Nanobody variants against a Bacteroidota four helix bundle protein

The target is a four helix bundle protein from Bacteroidota: MNTERLPKEQFAELFRQRTKRLALDVIKFSKQLPKTEEAVIMKRQLLRSATSVAANYRAACRARSSAEFYAKLSIVVEEADESLFWLELLEESGTTSAVSVQALKQEFTEVLSTMAKARKSMSN

The starting nanobody, numbered sequentially along its chain, is: QLQLVESGGGLVQAGGSLRLSCTASGSSTFMGWFRQGPGKEREFVAYIRISTGTTYYADSVKGRFTISRDNAKNTLYLQMNSLKSEDTAVYYCAAAQDSDGVYFVWGKGTRVTVSS

Modelled complex:
Amino acid sequence: MNTERLPKEQFAELFRQRTKRLALDVIKFSKQLPKTEEAVIMKRQLLRSATSVAANYRAACRARSSAEFYAKLSIVVEEADESLFWLELLEESGTTSAVSVQALKQEFTEVLSTMAKARKSMSN
Amino acid sequence: QLQLVESGGGLVQAGGSLRLSCTASGSSTFMGWFRQGPGKEREFVAYIRISTGTTYYADSVKGRFTISRDNAKNTLYLQMNSLKSEDTAVYYCAAAQDSDGVYFVWGKGTRVTVSS
Repeated sequence: MNTERLPKEQFAELFRQRTKRLALDVIKFSKQLPKTEEAVIMKRQLLRSATSVAANYRAACRARSSAEFYAKLSIVVEEADESLFWLELLEESGTTSAVSVQALKQEFTEVLSTMAKARKSMSN
Repeated sequence: QLQLVESGGGLVQAGGSLRLSCTASGSSTFMGWFRQGPGKEREFVAYIRISTGTTYYADSVKGRFTISRDNAKNTLYLQMNSLKSEDTAVYYCAAAQDSDGVYFVWGKGTRVTVSS
């Protein structure tokens, strides 16, 4: 079986690109939202949390201690979960369709799970 | 369980083009290409998120290489244009073991030699 764990630096580079792409996809998605008051409010919140995921993961990669890394990962987890919440509200309020958010919700779910596992392995 | 078979490597003149193929026996969240040049560490080249078609490239290949996928054939392609001698390497197809992208399944590789 030719299965290998990625070296930490390669994983980190791929994950930085992945979270940055996710933020860009949210920005693209958000341009298509209606201009209703509730949509504008939810859009602002989603943009803040989604871009924060990428920014804080990038910052975590520059952490100078395990404690700092753990703290930055905790922010990534929180912001990914908040992004899921805003996408759920956008869908469930009828502001956008389930099809429109499906890929974004799946990606934030995977980011959250991956970062929660990484954080958990540090606390043991 | 997941099997990856690469093809399309060979000898090519600098400035030339090659297309690599990788057939997968199953599904994965991410598939991509890595390469290992003579005396070098294996390095990232390109990958694609299967569900969205979103692509990612190493800086050294941006604008020259294109990753794509044929969903019906479960086949991944790497179109390599404007090849340089530093692109000489064994190219490995890789697929993520799960959605977190920590573990990858690797093919056996296909050799690309770029002559000057």

All structures and binding outcomes here are computed predictions, not measurements.

Relative to the starting design, the mutant with Thr54 to Asp and Asp100 to Glu is predicted to bind far worse. Binder Thr54 originally rests against target Arg21, and binder Asp100 against target Thr114. The mutant cannot be placed reliably on the target, so its contacts offer no explanation. The starting design remains the parent sequence.

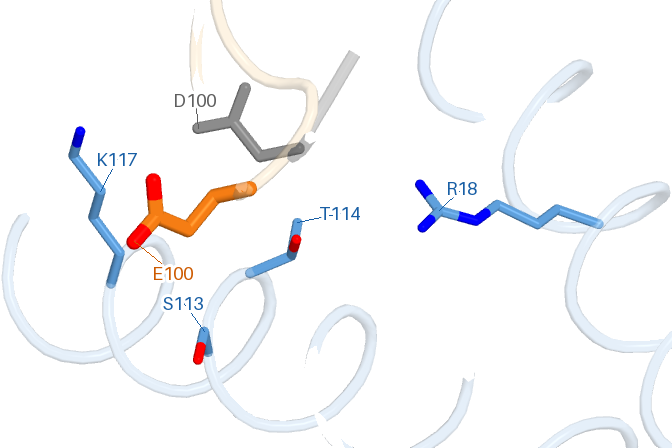
Binder Asp100 to Glu, with the old side chain in gray, the new one in orange, and target Arg18, Ser113, Thr114 and Lys117 in blue. Throughout, dashed lines are the polar contacts of just the one model drawn; the text goes by what most predictions agree on, which may be fewer bonds.

Under Tyr47 to Trp and Val105 to Asn, modelled binding is better. Binder Trp47 still lies against target Leu14, though without the tyrosine's hydrogen bond to that residue's backbone. Binder Asn105 hydrogen bonds to target Thr3, which valine only grazes, and binder Asp59 and Lys62 gain hydrogen bonds to target Gln17. The added polar contacts may outweigh the lost one. Both replacements enter the parent sequence.

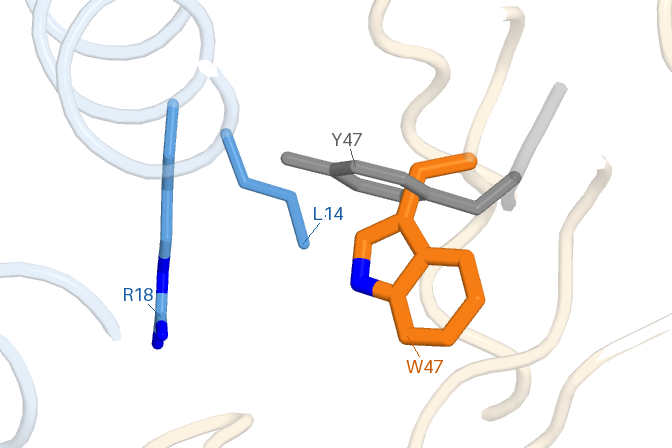
Binder Tyr47 to Trp, with target Leu14 and Arg18.

Arg49 to Ser with Asn105 to Asp is a large predicted loss for binding. In the parent sequence, Arg49 forms salt bridges with target Glu107 and Glu110, and Asn105 bonds to target Thr3. Serine cannot supply that positive charge, a plausible cause, but the mutant has no dependable modelled position to confirm it. Neither replacement is kept.

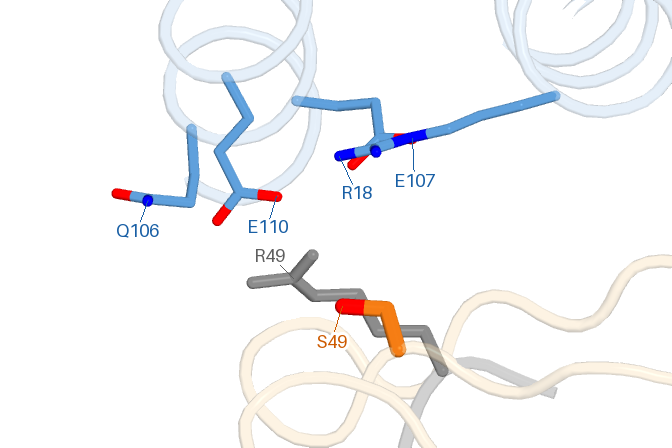
Binder Arg49 to Ser, with target Arg18, Glu107 and Glu110.

When you put Trp47 to Met and Phe104 to Trp into the binder, predicted affinity rises sharply. Binder Met47 keeps the contact with target Leu14. Binder Trp104, like the phenylalanine, pairs its backbone with that of target Glu4 and sits against target Leu6 and Leu14. Binder Tyr56 loses contact with target Gln17. These contacts do not explain the gain, although the larger indole may cover the two leucines more fully. Both replacements are carried forward.

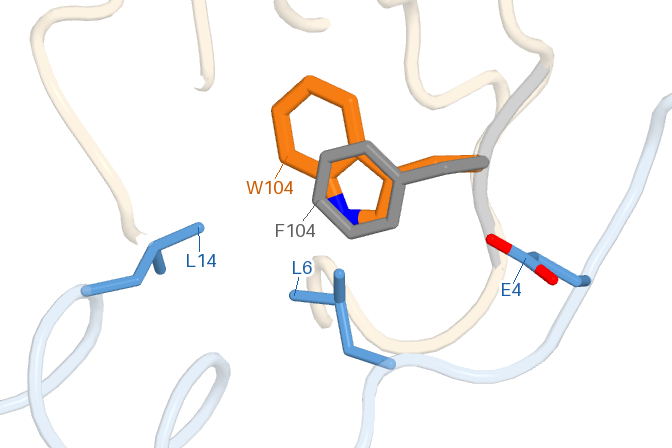
Binder Phe104 to Trp, with target Glu4, Leu6 and Leu14.

The pairing of Gly101 to Phe with Trp104 to Tyr greatly weakens computed affinity. Binder Phe101 reaches target Arg18, whereas glycine only brushes target Leu6 and Phe11. Binder Tyr104 holds target Glu4 and Leu6 but loses Leu14, and binder Arg42 loses a hydrogen bond to target Gln10. A smaller, more polar ring may suit the leucine patch poorly. The parent sequence stands.

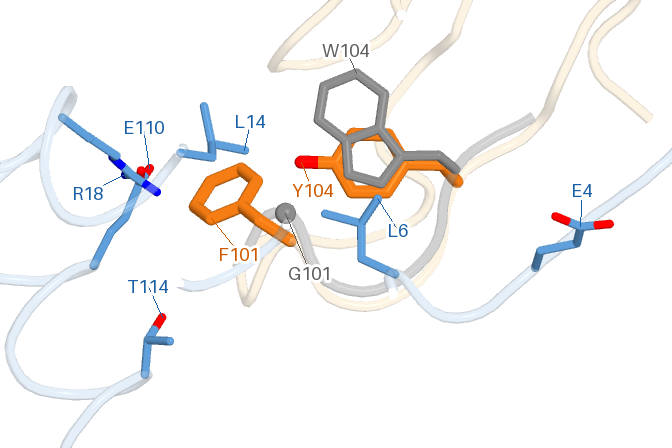
Binder Trp104 to Tyr and Gly101 to Phe, with target Glu4, Leu6, Leu14 and Arg18.

Relative to the parent sequence, Ser99 to Ile with Trp104 to Tyr is expected to bind far worse. Binder Ile99 stays against target Glu110 but lacks the serine's backbone hydrogen bond with target Arg18. Binder Tyr104 again loses target Leu14, while its neighbors Tyr103 and Asn105 lose interactions with target Thr3. Suspicion falls on the tyrosine at 104, common to this mutant and the previous one, and neither replacement is kept.

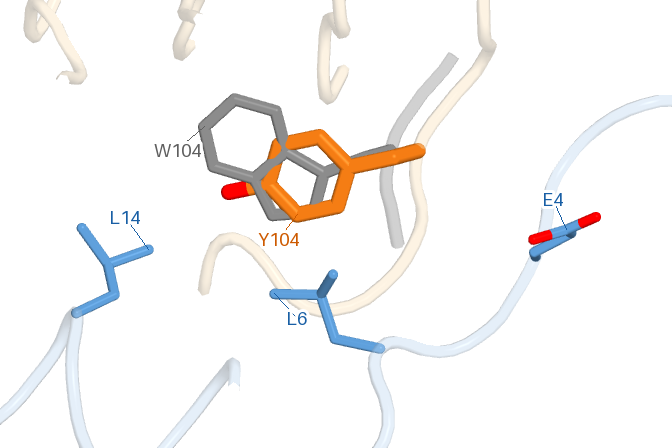
Binder Trp104 to Tyr, with target Glu4, Leu6 and Leu14.

Under Val102 to Tyr and Tyr103 to Leu, predicted binding is essentially unaffected. Binder Tyr102 preserves the valine's contacts with target Arg5 and Phe11 and its backbone bond to target Leu6, and also reaches target Thr114. Binder Leu103 still touches target Arg5 but gives up a hydrogen bond to it, along with contacts to target Thr3 and Glu4. The changes may cancel, or both may matter little. The parent sequence is unchanged.

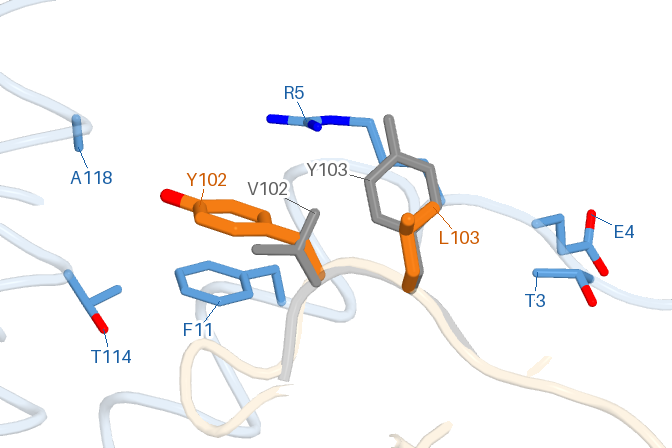
Binder Val102 to Tyr and Tyr103 to Leu, with target Thr3, Glu4, Arg5, Phe11 and Thr114.

Arg49 to Tyr with Thr52 to Asn is a large loss for modelled binding. Binder Tyr49 only skims target Glu107, and both of the arginine's salt bridges disappear. Binder position 52 has just a marginal contact with target Ala103 to lose, so the missing charge is the likelier cause. A new hydrogen bond from binder Ser99 to target Glu110 apparently cannot compensate, and the mutant is set aside.

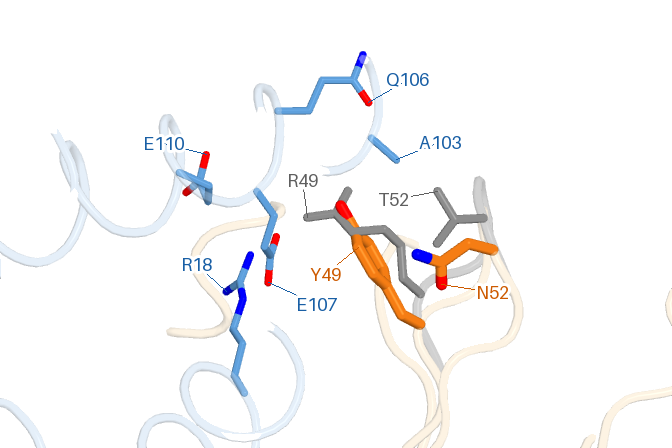
Binder Arg49 to Tyr and Thr52 to Asn, with target Ala103, Glu107 and Glu110.

When you put Arg49 to Ser and Asn105 to Asp into the current parent sequence, which carries Met47 and Trp104, predicted affinity falls steeply. This time the pair yields an interpretable complex. Binder Ser49 makes no lasting target contact, while binder Asp105 keeps the hydrogen bond to target Thr3. That points toward the lost salt bridges, though binder Asp59 and Lys62 also lose their bonds to target Gln17. Neither replacement is retained.

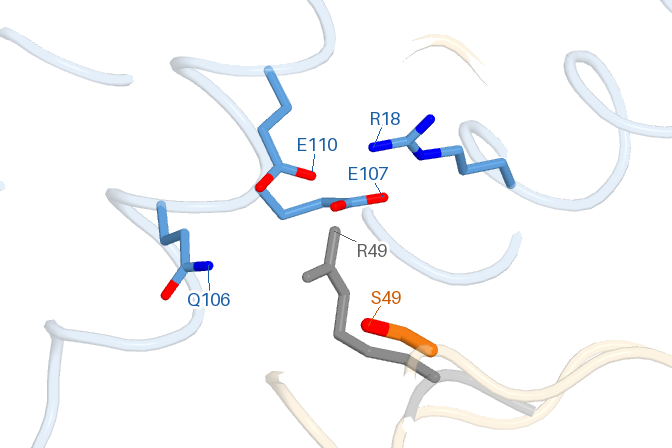
Binder Arg49 to Ser, with target Arg18, Gln106, Glu107 and Glu110.

Combining Val102 to Asp with Trp104 to Phe greatly weakens expected affinity. Binder Asp102 gains a salt bridge to target Arg5 but loses the valine's contact with target Phe11, and binder Arg49 loses its bridge to target Glu107. Binder Phe104 touches the same residues as tryptophan. A carboxylate beside an aromatic surface and a smaller ring over the leucines could both be costly. The parent sequence stays as it is.

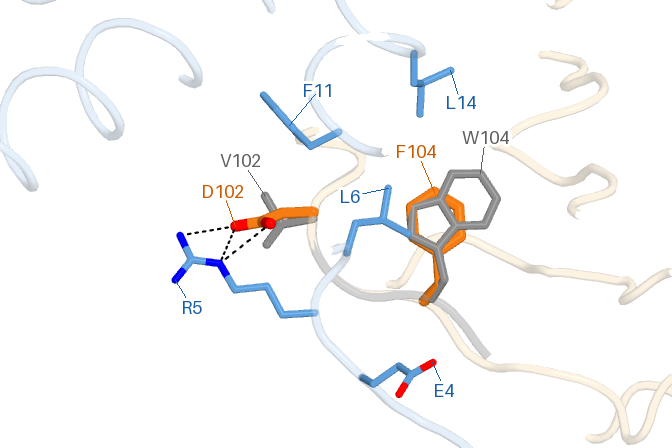
Binder Trp104 to Phe and Val102 to Asp, with target Arg5, Leu6, Phe11 and Leu14.

Relative to the parent sequence, Met47 to Tyr with Gly101 to Leu is predicted to bind better. Binder Tyr47 keeps the contact with target Leu14 and restores the hydrogen bond to its backbone. Binder Leu101 settles against target Phe11, which glycine hardly reaches. Binder Phe34 and Tyr56 gain contacts with target Leu14 and Gln17, respectively, although binder Arg42 loses a hydrogen bond to target Gln10. Fuller hydrophobic coverage and the restored bond may both help. Both replacements join the parent sequence.

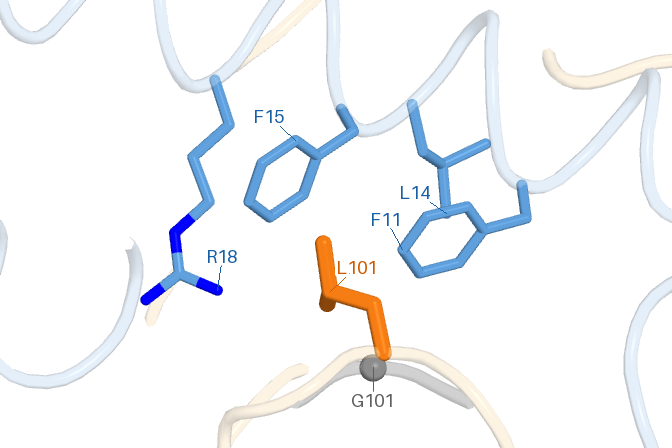
Binder Gly101 to Leu, with target Phe11, Leu14, Phe15 and Arg18.

Under Ser99 to Ile and Asn105 to His, computed binding is about the same. Binder Ile99 retains both the backbone hydrogen bond with target Arg18 and the contact with target Glu110, while binder His105 engages target Thr3 as asparagine does. Tolerance of isoleucine here suggests that binder Tyr104 is the main liability in the earlier Ile99 mutant. The parent sequence is kept.

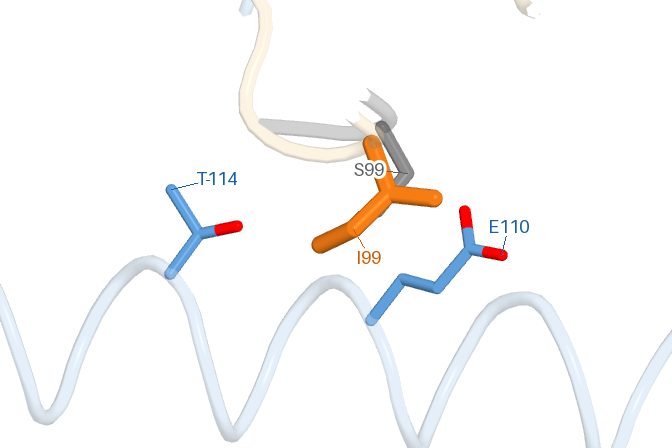
Binder Ser99 to Ile, with target Glu110 and Thr114.

Thr29 to Val with Asn105 to Val is roughly binding-neutral in the predictions. Binder position 29 makes no consistent target contact with either side chain. Binder Val105 loses the hydrogen bond to target Thr3 and only grazes target Asn2 and Thr3. That bond therefore seems dispensable here, which cautions against crediting it alone for the earlier gain. Neither replacement is adopted.

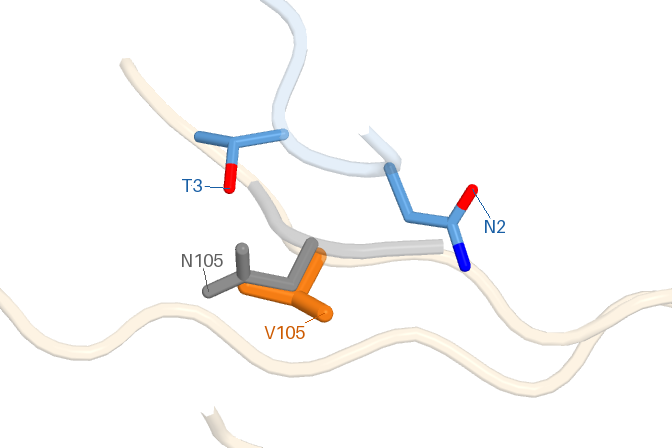
Binder Asn105 to Val, with target Asn2 and Thr3.

When you put Arg49 to Asn and Tyr56 to Phe into the binder, modelled affinity falls sharply. Binder Phe56 lies against target Gln17, Arg18 and Arg21 just as tyrosine does, whereas binder Asn49, short and neutral, loses hold of both target glutamates. Binder Leu101 also leaves target Phe11. The missing salt bridges are again the likeliest explanation, and the parent sequence stands.

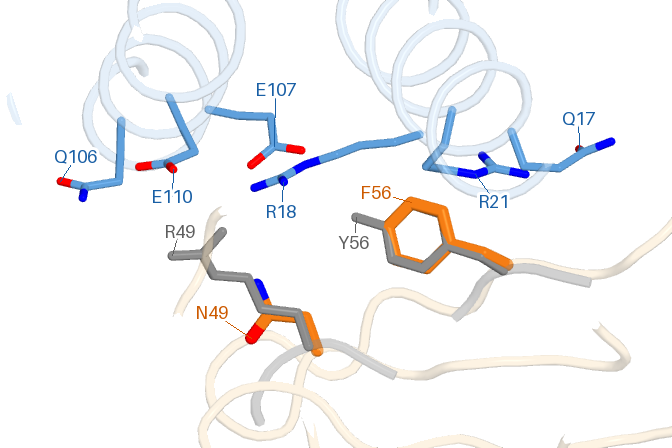
Binder Tyr56 to Phe and Arg49 to Asn, with target Gln17, Arg18, Arg21, Glu107 and Glu110.

Arg49 to Gln together with Val102 to Glu weakens predicted affinity. Binder Gln49 makes only glancing contact with target Glu107 and Glu110. Binder Glu102 keeps the backbone bond to target Leu6 and forms salt bridges with target Arg5 and Lys117, but loses target Phe11. The new bridges or the reach of glutamine may explain why this loss is milder than in the other mutants at position 49. It is not carried forward.

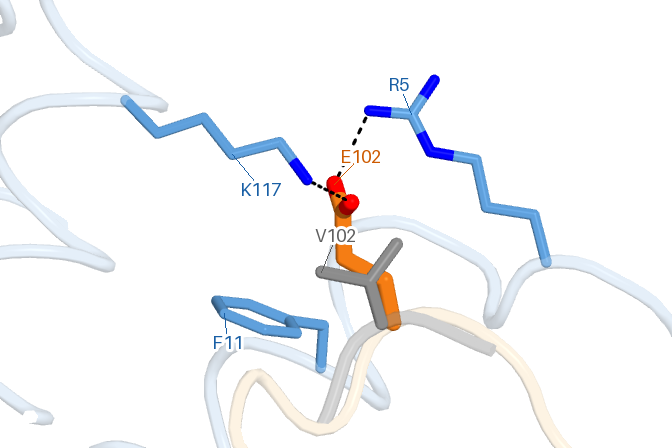
Binder Val102 to Glu, with target Arg5, Phe11 and Lys117.

Relative to the parent sequence, Phe30 to Gln with Asn105 to Arg is expected to bind far worse. Binder Phe30 lies against target Arg18, which glutamine scarcely meets, and binder Arg105 loses the bond to target Thr3. Contacts also shift elsewhere, with binder Phe34 leaving target Leu14 and binder Asp59 approaching the like charge of target Glu13. Since valine at 105 sheds the same bond without evident cost, the lost ring or the added positive charge is more suspect. Neither replacement is kept.

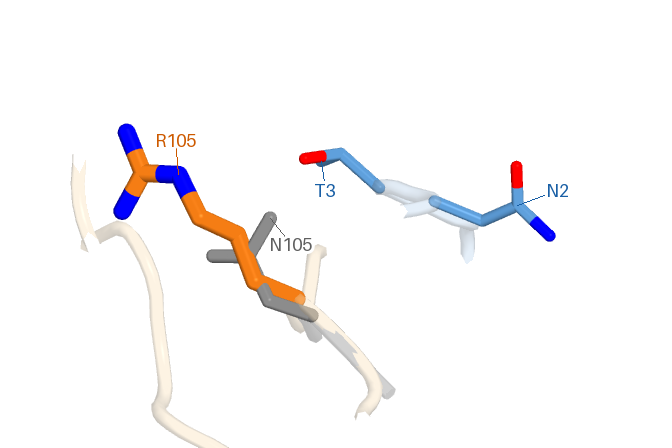
Binder Asn105 to Arg, with target Asn2 and Thr3.

Under Tyr56 to His and Val102 to Ala, computed binding is worse. Binder His56 keeps target Arg18 and Arg21 but loses Gln17. Binder Ala102 retains the backbone bond to target Leu6 yet no longer reaches target Arg5 or Phe11. Both side chains are smaller, and reduced packing at either could account for the result. The mutant is set aside.

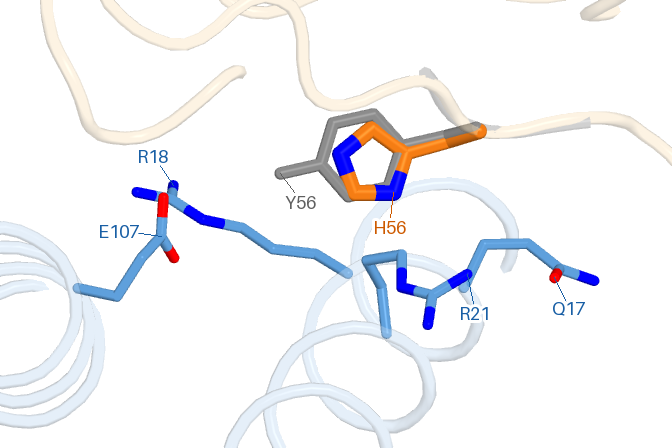
Binder Tyr56 to His, with target Gln17, Arg18 and Arg21.

The best-ranked design differs from the start by Gly101 to Leu, Phe104 to Trp and Val105 to Asn, with position 47 back at tyrosine. It is predicted to bind far better than the start, and its interface is modelled with confidence.

Its sequence is: QLQLVESGGGLVQAGGSLRLSCTASGSSTFMGWFRQGPGKEREFVAYIRISTGTTYYADSVKGRFTISRDNAKNTLYLQMNSLKSEDTAVYYCAAAQDSDLVYWNWGKGTRVTVSS

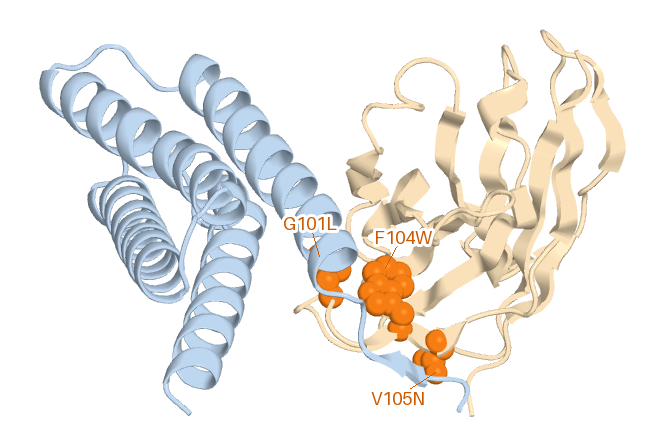
The whole final complex, with the target in pale blue, the binder in pale orange and the side chains that differ from the start as orange spheres.

The predictions favor a binder that pairs its backbone at positions 102, 104 and 106 with target Leu6, Glu4 and Asn2, while covering the hydrophobic surface of target Leu6, Phe11 and Leu14. The preferred binder side chains there are tryptophan at 104, leucine at 101 together with tyrosine at 47, and a residue at 102 that reaches target Phe11, such as valine or tyrosine. They also favor binder Arg49 opposite target Glu107 and Glu110, and aromatic rings at binder 30 and 56 against target Arg18. Binder positions 29, 99 and 103 appear more permissive, and 105 accepts asparagine, histidine or valine.

Because the replacements come in pairs, each single-position preference is an inference. With that limit, the predictions argue against removing the binder's positive charge at 49, shrinking its ring at 104, or placing an acidic or very small residue at 102, even where an acid gains a salt bridge.